Case study: a helical minibinder against a putative HxlR-family transcriptional regulator

The target is a putative transcriptional regulator of the HxlR family, from the TACK group; the sequence shown may be one domain of it.

Target sequence: MAKSNRAICLCPLEGVIDIISKKWALLIVNEIGNHGRIRYNDLMKEIQAISPKTLADTLKELVKYNLVKREAFNEIPPRVDYTLTKDGEELRKSIIPILQWALSKKGTVIAHCSCSI

Starting binder, 89 residues: SIEIYMRMLRENLDNQEIKMNGVIIIVLMMILEALEAWLRRVEAEEDSEDRRNLIRQLRRLIRLARRKIRGQKRDLRRLMREHRRAQAQ

Structure prediction before any mutation:
């Protein structure tokens, strides 16, 4: 019945799982957020070992999911900048605590909690 | 378990690709745990069409998350092998 109700569609969560699973997506979101605004070539410099095709494809997906905004400027030569949307910044803020926790502990406390696998 | 991947992250912090692969695995495993917990709660509710529909969707997402984790683990094993080879040179 509509009242308890929750004819819930989880398709948006499928999209989140897909984008999180892309090899470089989370790093790209974090790097764009760190710079506030960044060009394609500068993003290539920040992410070692990423190919130009992989960066372009991943940026296209991030724009499609409304996590990144692409802005083209009519300059000579033409300039394209990437920024985070509100949703992209929220995603970034959600992953930073996980990274900080993992990086700030050398594993002493966690190792005690998980000795068998 | 998540602990194994956190340890691999700490041991390989200077390799950006390995680090990001490890973070992805950790995040997906946390999502999987949350989905599994959610499914258990919904399974305990009184039967209804809404409940059955939600169970179907949760099971689909759990399968998807497990597939993604498996792929990421394969990629991480490959990256670790390549990293060890590069360091031996």
């Amino acid at each position: 019945m509509a009242k308890s109700n929750r004819a819930i569609c989880l398709c948006p969560l499928e999209g989140v799982i897909d984008i999180i699973s892309k090899k470089w997506a989370l790093l790209i979101v974090n790097e764009i957020g760190n710079h506030g605004r960044i060009r394609y070539n500068d993003l290539m410099k920040e992410i070692q070992a990423i190919s130009p095709k992989t960066l372009a494809d991943t940026l296209k997906e991030l724009v499609k999911y409304n996590l990144v905004k692409r802005e083209a400027f009519n300059e000579i030569p033409p300039r394209v900048d990437y920024t985070l949307t509100k949703d992209g910044e929220e995603l970034r803020k959600s992953i930073i605590p996980i990274l900080q926790w993992a990086l700030s502990k050398k594993g002493t406390v966690i190792a005690h909690c998980s000795c068998s696998i | 378990s998540i602990e194994i991947y956190m340890r691999m992250l700490r041991e390989n912090l200077d390799n950006q690709e390995i680090k990001m692969n490890g973070v992805i695995i950790i995040v997906l495993m946390m999502i999987l745990e949350a989905l599994e917990a959610w499914l258990r709660r919904v399974e305990a509710e009184e039967d209804s069409e809404d409940r059955r529909n939600l169970i179907r969707q949760l099971r689909r997402l759990i399968r998807l998350a497990r597939r993604k984790i498996r792929g990421q683990k394969r990629d991480l094993r490959r990256l670790m092998r390549e990293h060890r080879r590069a360091q031996a040179q």

Every structure and every outcome described here is computed, not measured, so experiments could show different binding effects. Each round is compared with the incumbent, meaning the best design so far.

Round 1 combines two edits, E3R + Q57R, and affinity for the target is predicted to worsen. Glu3, in the binder's first helix, has no steady contact with the target. Gln57, in the third helix, does more: its side chain hydrogen-bonds to the backbone of the target's Ile8 and Leu10 and rests against Leu10. The model of the double variant is too uncertain to show what either arginine does. One plausible reason for the loss is that a longer, charged side chain replaces a neutral one that was already well engaged at position 57, but the two edits cannot be separated. The starting design remains the incumbent.

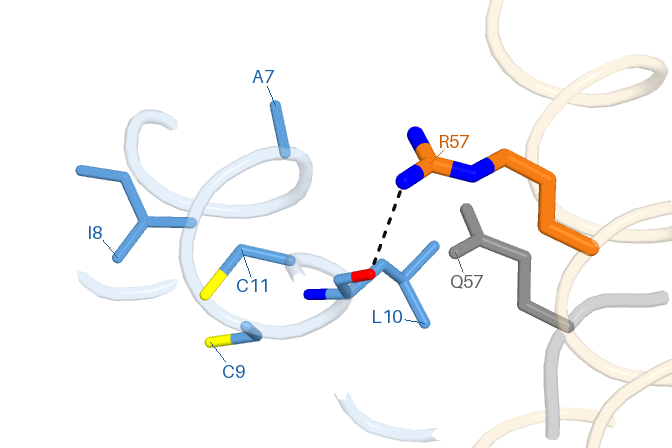
Close-up of Q57R with the target's Ile8, Leu10 and Cys11; the old side chain is gray, the new one orange and the target's residues blue. In every panel, a dashed line is a polar contact in that particular model; the text follows the consensus of the predictions, so the two can differ.

Round 2 makes a single edit, S1N, and the predicted affinity stays about the same. Residue 1 lies in the loop at the very start of the binder. Neither the serine nor the asparagine holds a steady contact with the target, so swapping one small polar side chain for a slightly larger one has little to act on. The incumbent is unchanged.

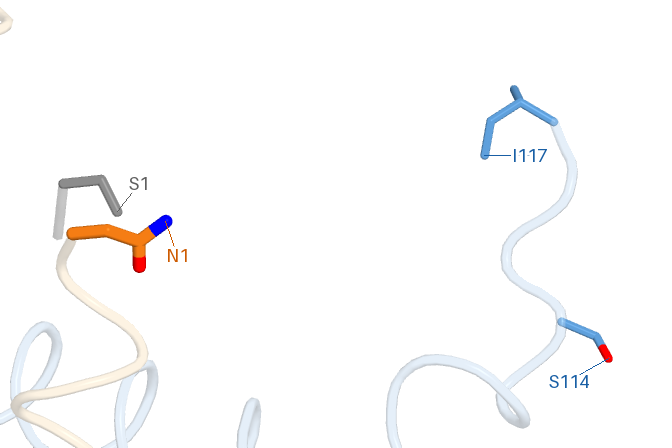
Close-up of S1N with the target's Ser114 and Ile117.

Round 3 turns to the second helix with I24F, and against the incumbent this edit is predicted to leave a much poorer binder. Ile24 sits against the target's Ser21 and Lys23. With phenylalanine there, the model no longer settles on a reliable arrangement, so the new contacts cannot be read. The likeliest explanation is size: a bulky aromatic ring may not fit where a medium-sized side chain did. Isoleucine stays.

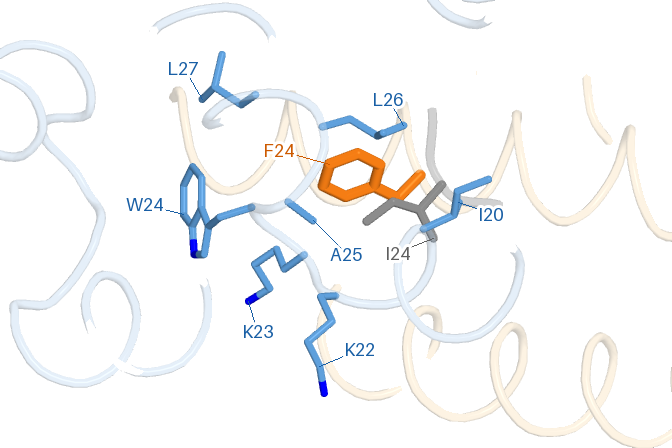
Close-up of I24F with the target's Ile20, Lys23, Trp24 and Leu27 among the residues drawn.

Round 4 is E17A, also in the second helix, and what it produces, where the target is concerned, is weaker predicted binding. Glu17 forms a salt bridge with the target's Lys23 and also touches Trp24. Alanine reaches neither. Two neighbors lose ground as well: Gln16 gives up its contact with the target's Leu27, and Met20 its contact with Leu26. The loss of a negative charge facing a lysine probably accounts for at least part of the drop. Glu17 is kept.

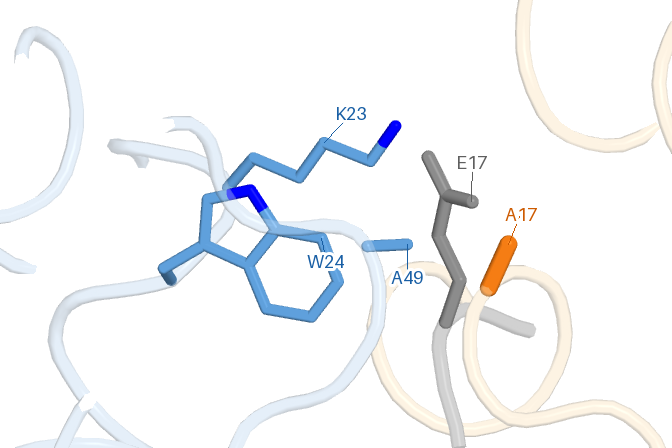
Close-up of E17A with the target's Lys23, Trp24 and Ala49.

Round 5 is M20W, one helical turn further along, and for this binder the edit is predicted to help binding. Met20 already rests on the target's Leu26 and Leu27. Tryptophan keeps both contacts and adds Asn30 and Leu99. Its larger aromatic surface probably covers more of this mostly greasy patch than methionine could. The variant carrying Trp20 becomes the incumbent.

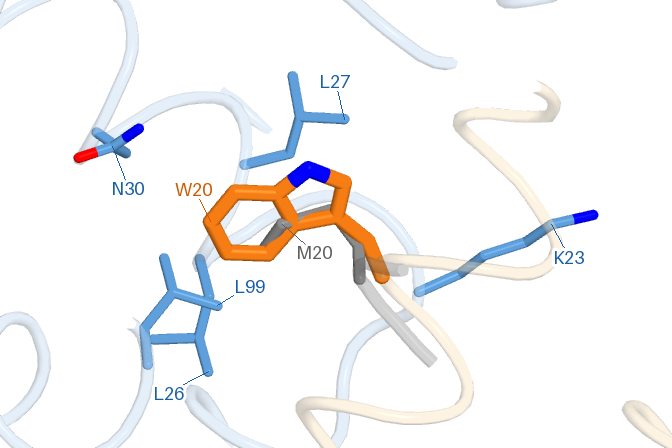
Close-up of M20W with the target's Leu26, Leu27, Asn30 and Leu99 among the residues drawn.

Round 6 tries K73A in the third helix, and affinity for the target is predicted to hold about level. Lys73 makes no steady contact with the target, and neither does the alanine. Elsewhere the binder's Val27 loses its contact with the target's Ile20, without a visible cost in the prediction. Removing a positive charge that touches nothing seems to matter little. The incumbent stands.

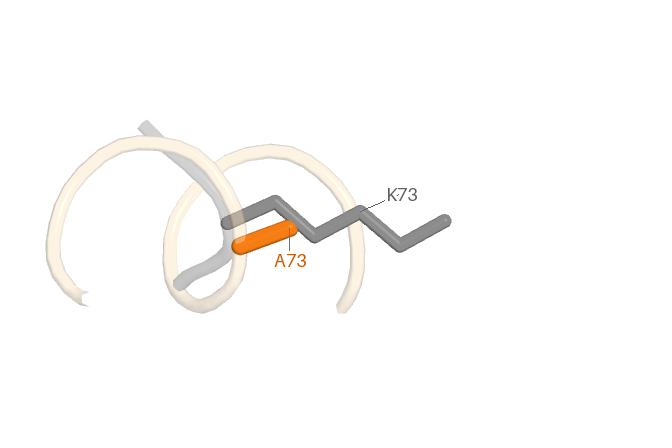
Close-up of K73A, with no target residue near enough to be drawn.

Round 7 returns to position 24 with I24T, and the predicted affinity goes up. In place of isoleucine's contacts with the target's Ser21 and Lys23, threonine keeps only the one with Ser21. Elsewhere, the binder's Arg10 now touches the target's Lys105, while Val27 loses Ile20. That tally does not clearly explain a gain. A tentative reading is that a smaller, more polar side chain is more at ease beside a serine and a lysine, which also fits the poor showing of phenylalanine here. The design with Thr24 is carried forward.

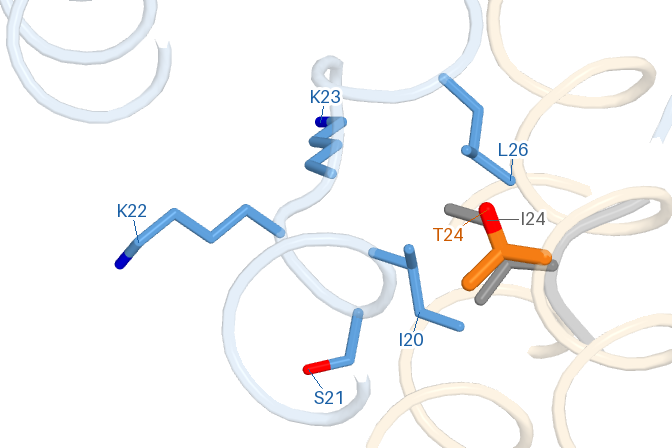
Close-up of I24T with the target's Ile20, Ser21, Lys23 and Leu26 among the residues drawn.

Round 8 is L79I, far along the third helix, and against the incumbent it is predicted to leave the binder about as good as before. Leu79 only grazes the target's Lys23, and isoleucine does the same. The two side chains are equally greasy and nearly equal in size, so a near-tie is unsurprising. Leu79 remains.

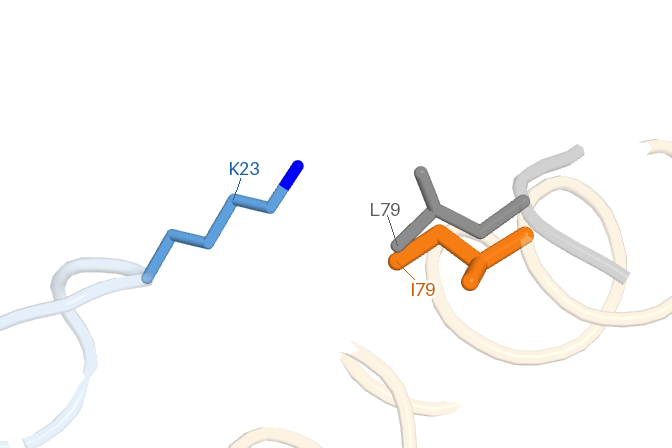
Close-up of L79I with the target's Lys23.

Round 9 pairs E17Q + K68A, and what the two produce together, where the target is concerned, is weaker predicted binding. Glu17 has its salt bridge with the target's Lys23; Lys68, in the third helix, has one with Asp18 and also touches Ser21. Gln17 still meets Trp24 and adds Ala49, but its charge is gone, and Ala68 merely grazes Ser21. The whole binder shifts, and with that Gln16 loses its hydrogen bonds to the backbone of the target's Glu46 and Gln48, while Thr24 leaves Ser21. Losing two charge pairs at once is a reasonable explanation, though the round cannot say which matters more. Neither edit is kept.

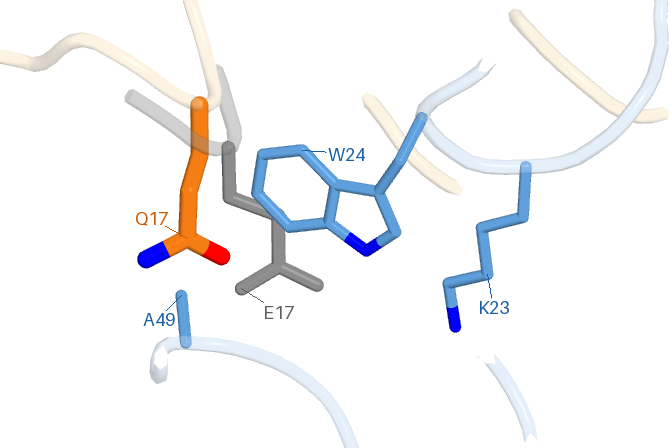
Close-up of E17Q with the target's Lys23, Trp24 and Ala49.

Round 10 puts methionine back at position 20, W20M, and for this binder the edit is predicted to hinder binding. In the incumbent, Trp20 touches the target's Leu26, Leu27, Asn30, Ile95 and Leu99. Methionine holds on to the two leucines at 26 and 27 and loses the other three, and Arg10 drops its contact with Lys105. This mirrors round 5, and the same inference serves: the broader side chain covers more. Trp20 stays.

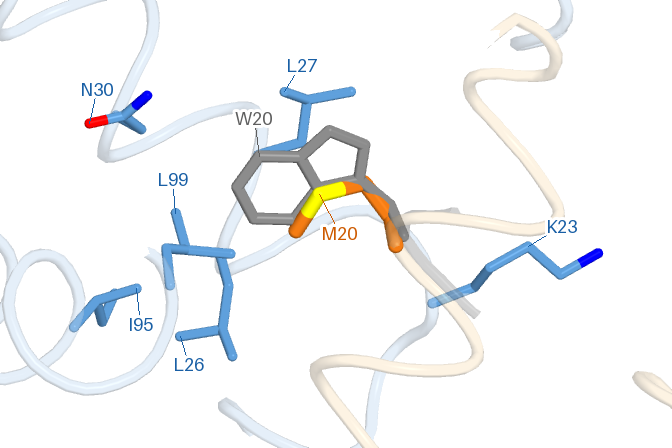
Close-up of W20M with the target's Leu26, Leu27, Asn30, Ile95 and Leu99 among the residues drawn.

Round 11 is M30A, in the second helix, and affinity for the target is predicted to improve. Met30 rests on the target's Ile98, which alanine just grazes. Around it, contacts rearrange: the binder's Met6 gains Leu103 but gives up Trp101, Ile26 gains Leu99, and Arg10 loses Lys105. The edited residue itself does less, so any benefit probably comes from its surroundings, perhaps because a smaller side chain leaves neighbors more room. The design with Ala30 becomes the incumbent.

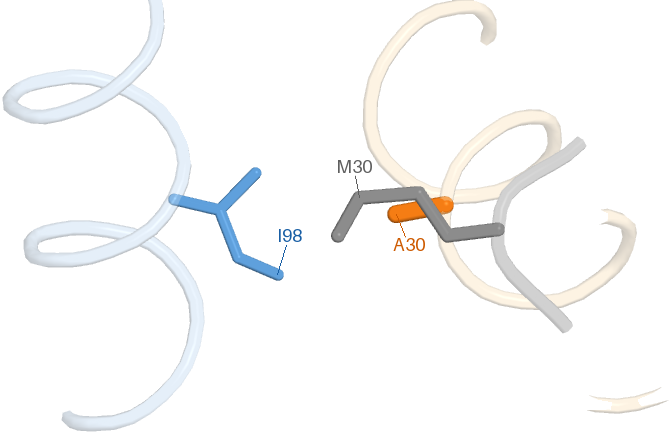
Close-up of M30A with the target's Ile98.

Round 12 is D50H, near the start of the third helix, and the predicted affinity stays about the same. Asp50 lies against the target's Arg6, whereas His50 lies against Ile8 instead. One contact is exchanged for another, which may be why the prediction hardly moves. Asp50 is retained.

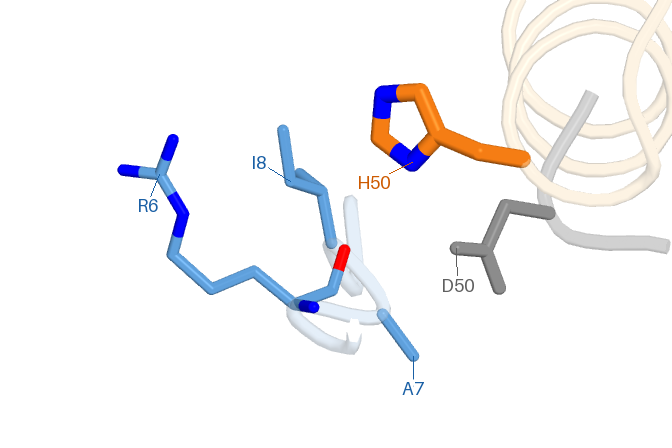
Close-up of D50H with the target's Arg6, Ala7 and Ile8.

Round 13 joins M6I + N21D, and against the incumbent the pair is predicted to leave a better binder. Met6, in the first helix, touches the target's Ala102 and Leu103, and isoleucine touches the same two. Asn21, in the second helix, has no steady contact, but Asp21 forms a salt bridge with Lys23. Trp20 also regains Ile95, and the binder's Arg78 no longer sits close to the like-charged Lys23. The new charge pair is the more visible change, but the edits were not tried apart, so neither can claim the gain. Both are carried forward.

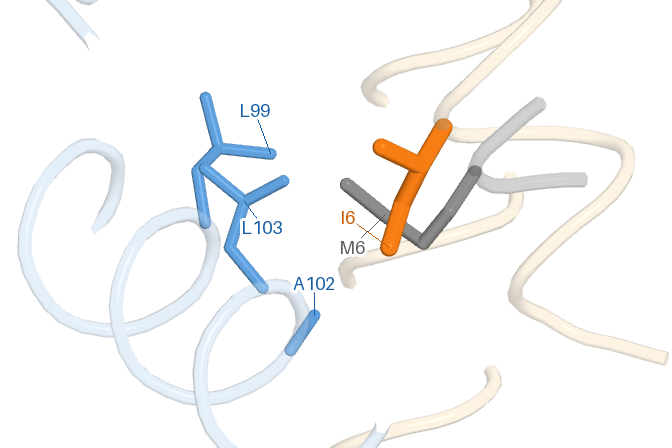
Close-up of M6I with the target's Leu99, Ala102 and Leu103.

Round 14 is A65F, in the third helix, and what it produces, where the target is concerned, is weaker predicted binding. Ala65 skims the target's Ile17, and phenylalanine makes a fuller contact with it. Other contacts appear too: Gln16 with Ile47, Val23 with Leu99, Thr24 with Ser21. Against these, Trp20 loses Ile95, and both Ile31 and Leu61 lose Ile17. The large ring may be crowding out neighbors that already served this spot. Ala65 stays.

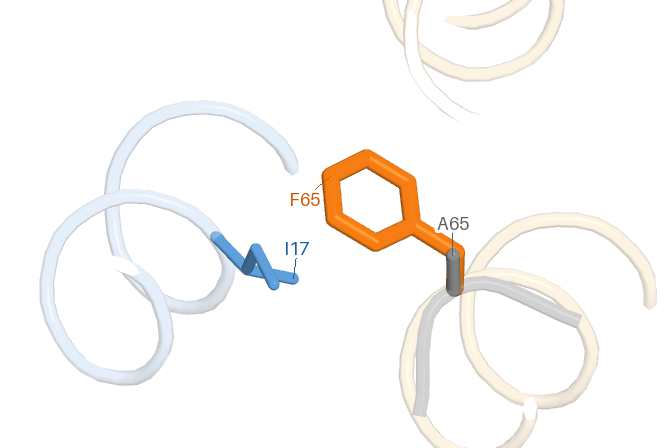
Close-up of A65F with the target's Ile17.

Round 15 is E46L, in the loop before the binder's third helix, and for this binder the edit is predicted to hinder binding severely. Glu46 of the binder has no steady contact with the target, and the variant yields no arrangement reliable enough to interpret. The contacts therefore do not explain the size of the loss. Glu46 is kept.

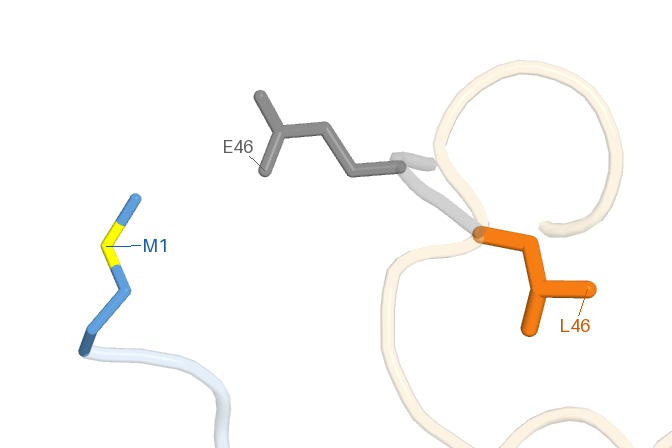
Close-up of E46L, laid onto the earlier design's pose, with the target's Met1.

Round 16 combines A30Y + Q72R, and affinity for the target is predicted to remain about level. Ala30 now touches the target's Trp101; Tyr30 touches Ile98 instead. Gln72, in the third helix, hydrogen-bonds through its side chain to the backbone of Ser21, while Arg72 lies against Lys23, a like charge. Thr24 gains Ser21, but Ile2 loses Ala102, Glu3 loses Lys106 and Ile6 loses Leu103. Gains and losses may roughly cancel, though the edits cannot be judged singly. The incumbent is not replaced.

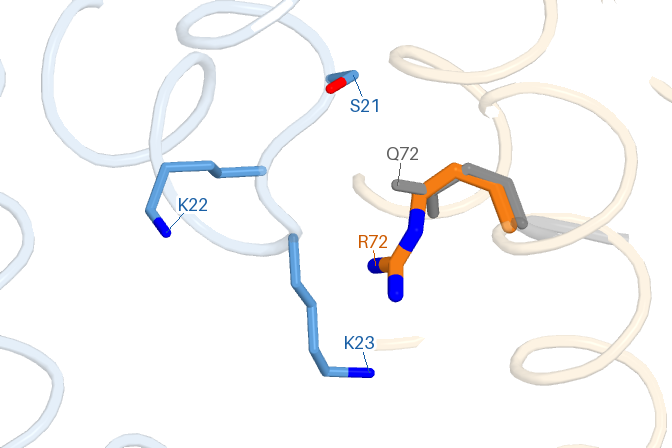
Close-up of Q72R with the target's Ser21, Lys22 and Lys23.

The best design overall is therefore the one from round 13, which differs from the start by M6I, M20W, N21D, I24T and M30A. It is predicted to bind far better than the starting design, and its modelled interface is confident.

Final binder: SIEIYIRMLRENLDNQEIKWDGVTIIVLMAILEALEAWLRRVEAEEDSEDRRNLIRQLRRLIRLARRKIRGQKRDLRRLMREHRRAQAQ

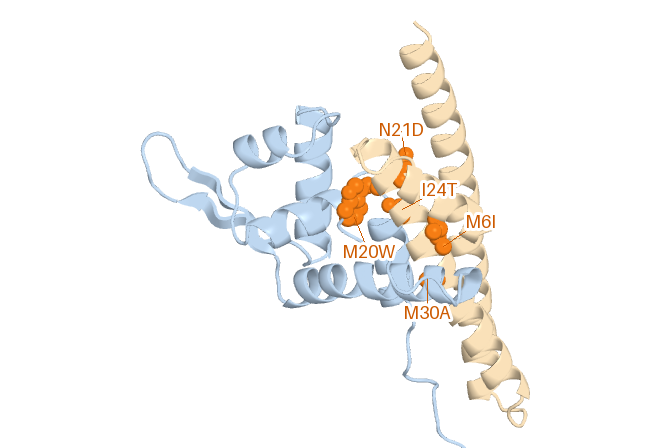
The whole final complex, with the target in pale blue, the binder in pale orange and the side chains that differ from the start as orange spheres.

What does this target want from a binder? The predictions favor a broad aromatic side chain at position 20, over the target's Leu26, Leu27, Asn30 and Ile95; this is the best-supported lesson, since tryptophan gains on methionine and the reverse edit loses. They favor a negative charge at position 17, facing Lys23: alanine alone is worse, and glutamine is worse too, though alongside K68A. Asp21 adds a second acid near that lysine, in a gain it shares with Ile6, a greasy residue against Ala102 and Leu103.

Size matters at position 24, where threonine is predicted to beat isoleucine and phenylalanine fares much worse. Position 30 does better with alanine than with methionine, though tyrosine, tried together with Q72R, costs nothing visible. Position 65 is best left small.

Along the third helix, Leu54, Leu58 and Leu61 cover the target's Leu10, and Leu64 covers Glu14 and Ile17. Gln57 holds the backbone of Ile8 and Leu10, while Arg60 and Lys68 pair with the acids Glu14 and Asp18. The leucines and Arg60 were never varied, and the cases for Gln57 and Lys68 rest on paired edits, so these are sensible residues to keep, not proven needs.

The predictions advise against bulk at positions 24 and 65, against giving up the acid at 17, and against leucine at the binder's position 46, for reasons the contacts do not reveal. Positions 1, 50, 73 and 79 tolerated the single changes tried, so they offer freedom but, so far, no predicted gain.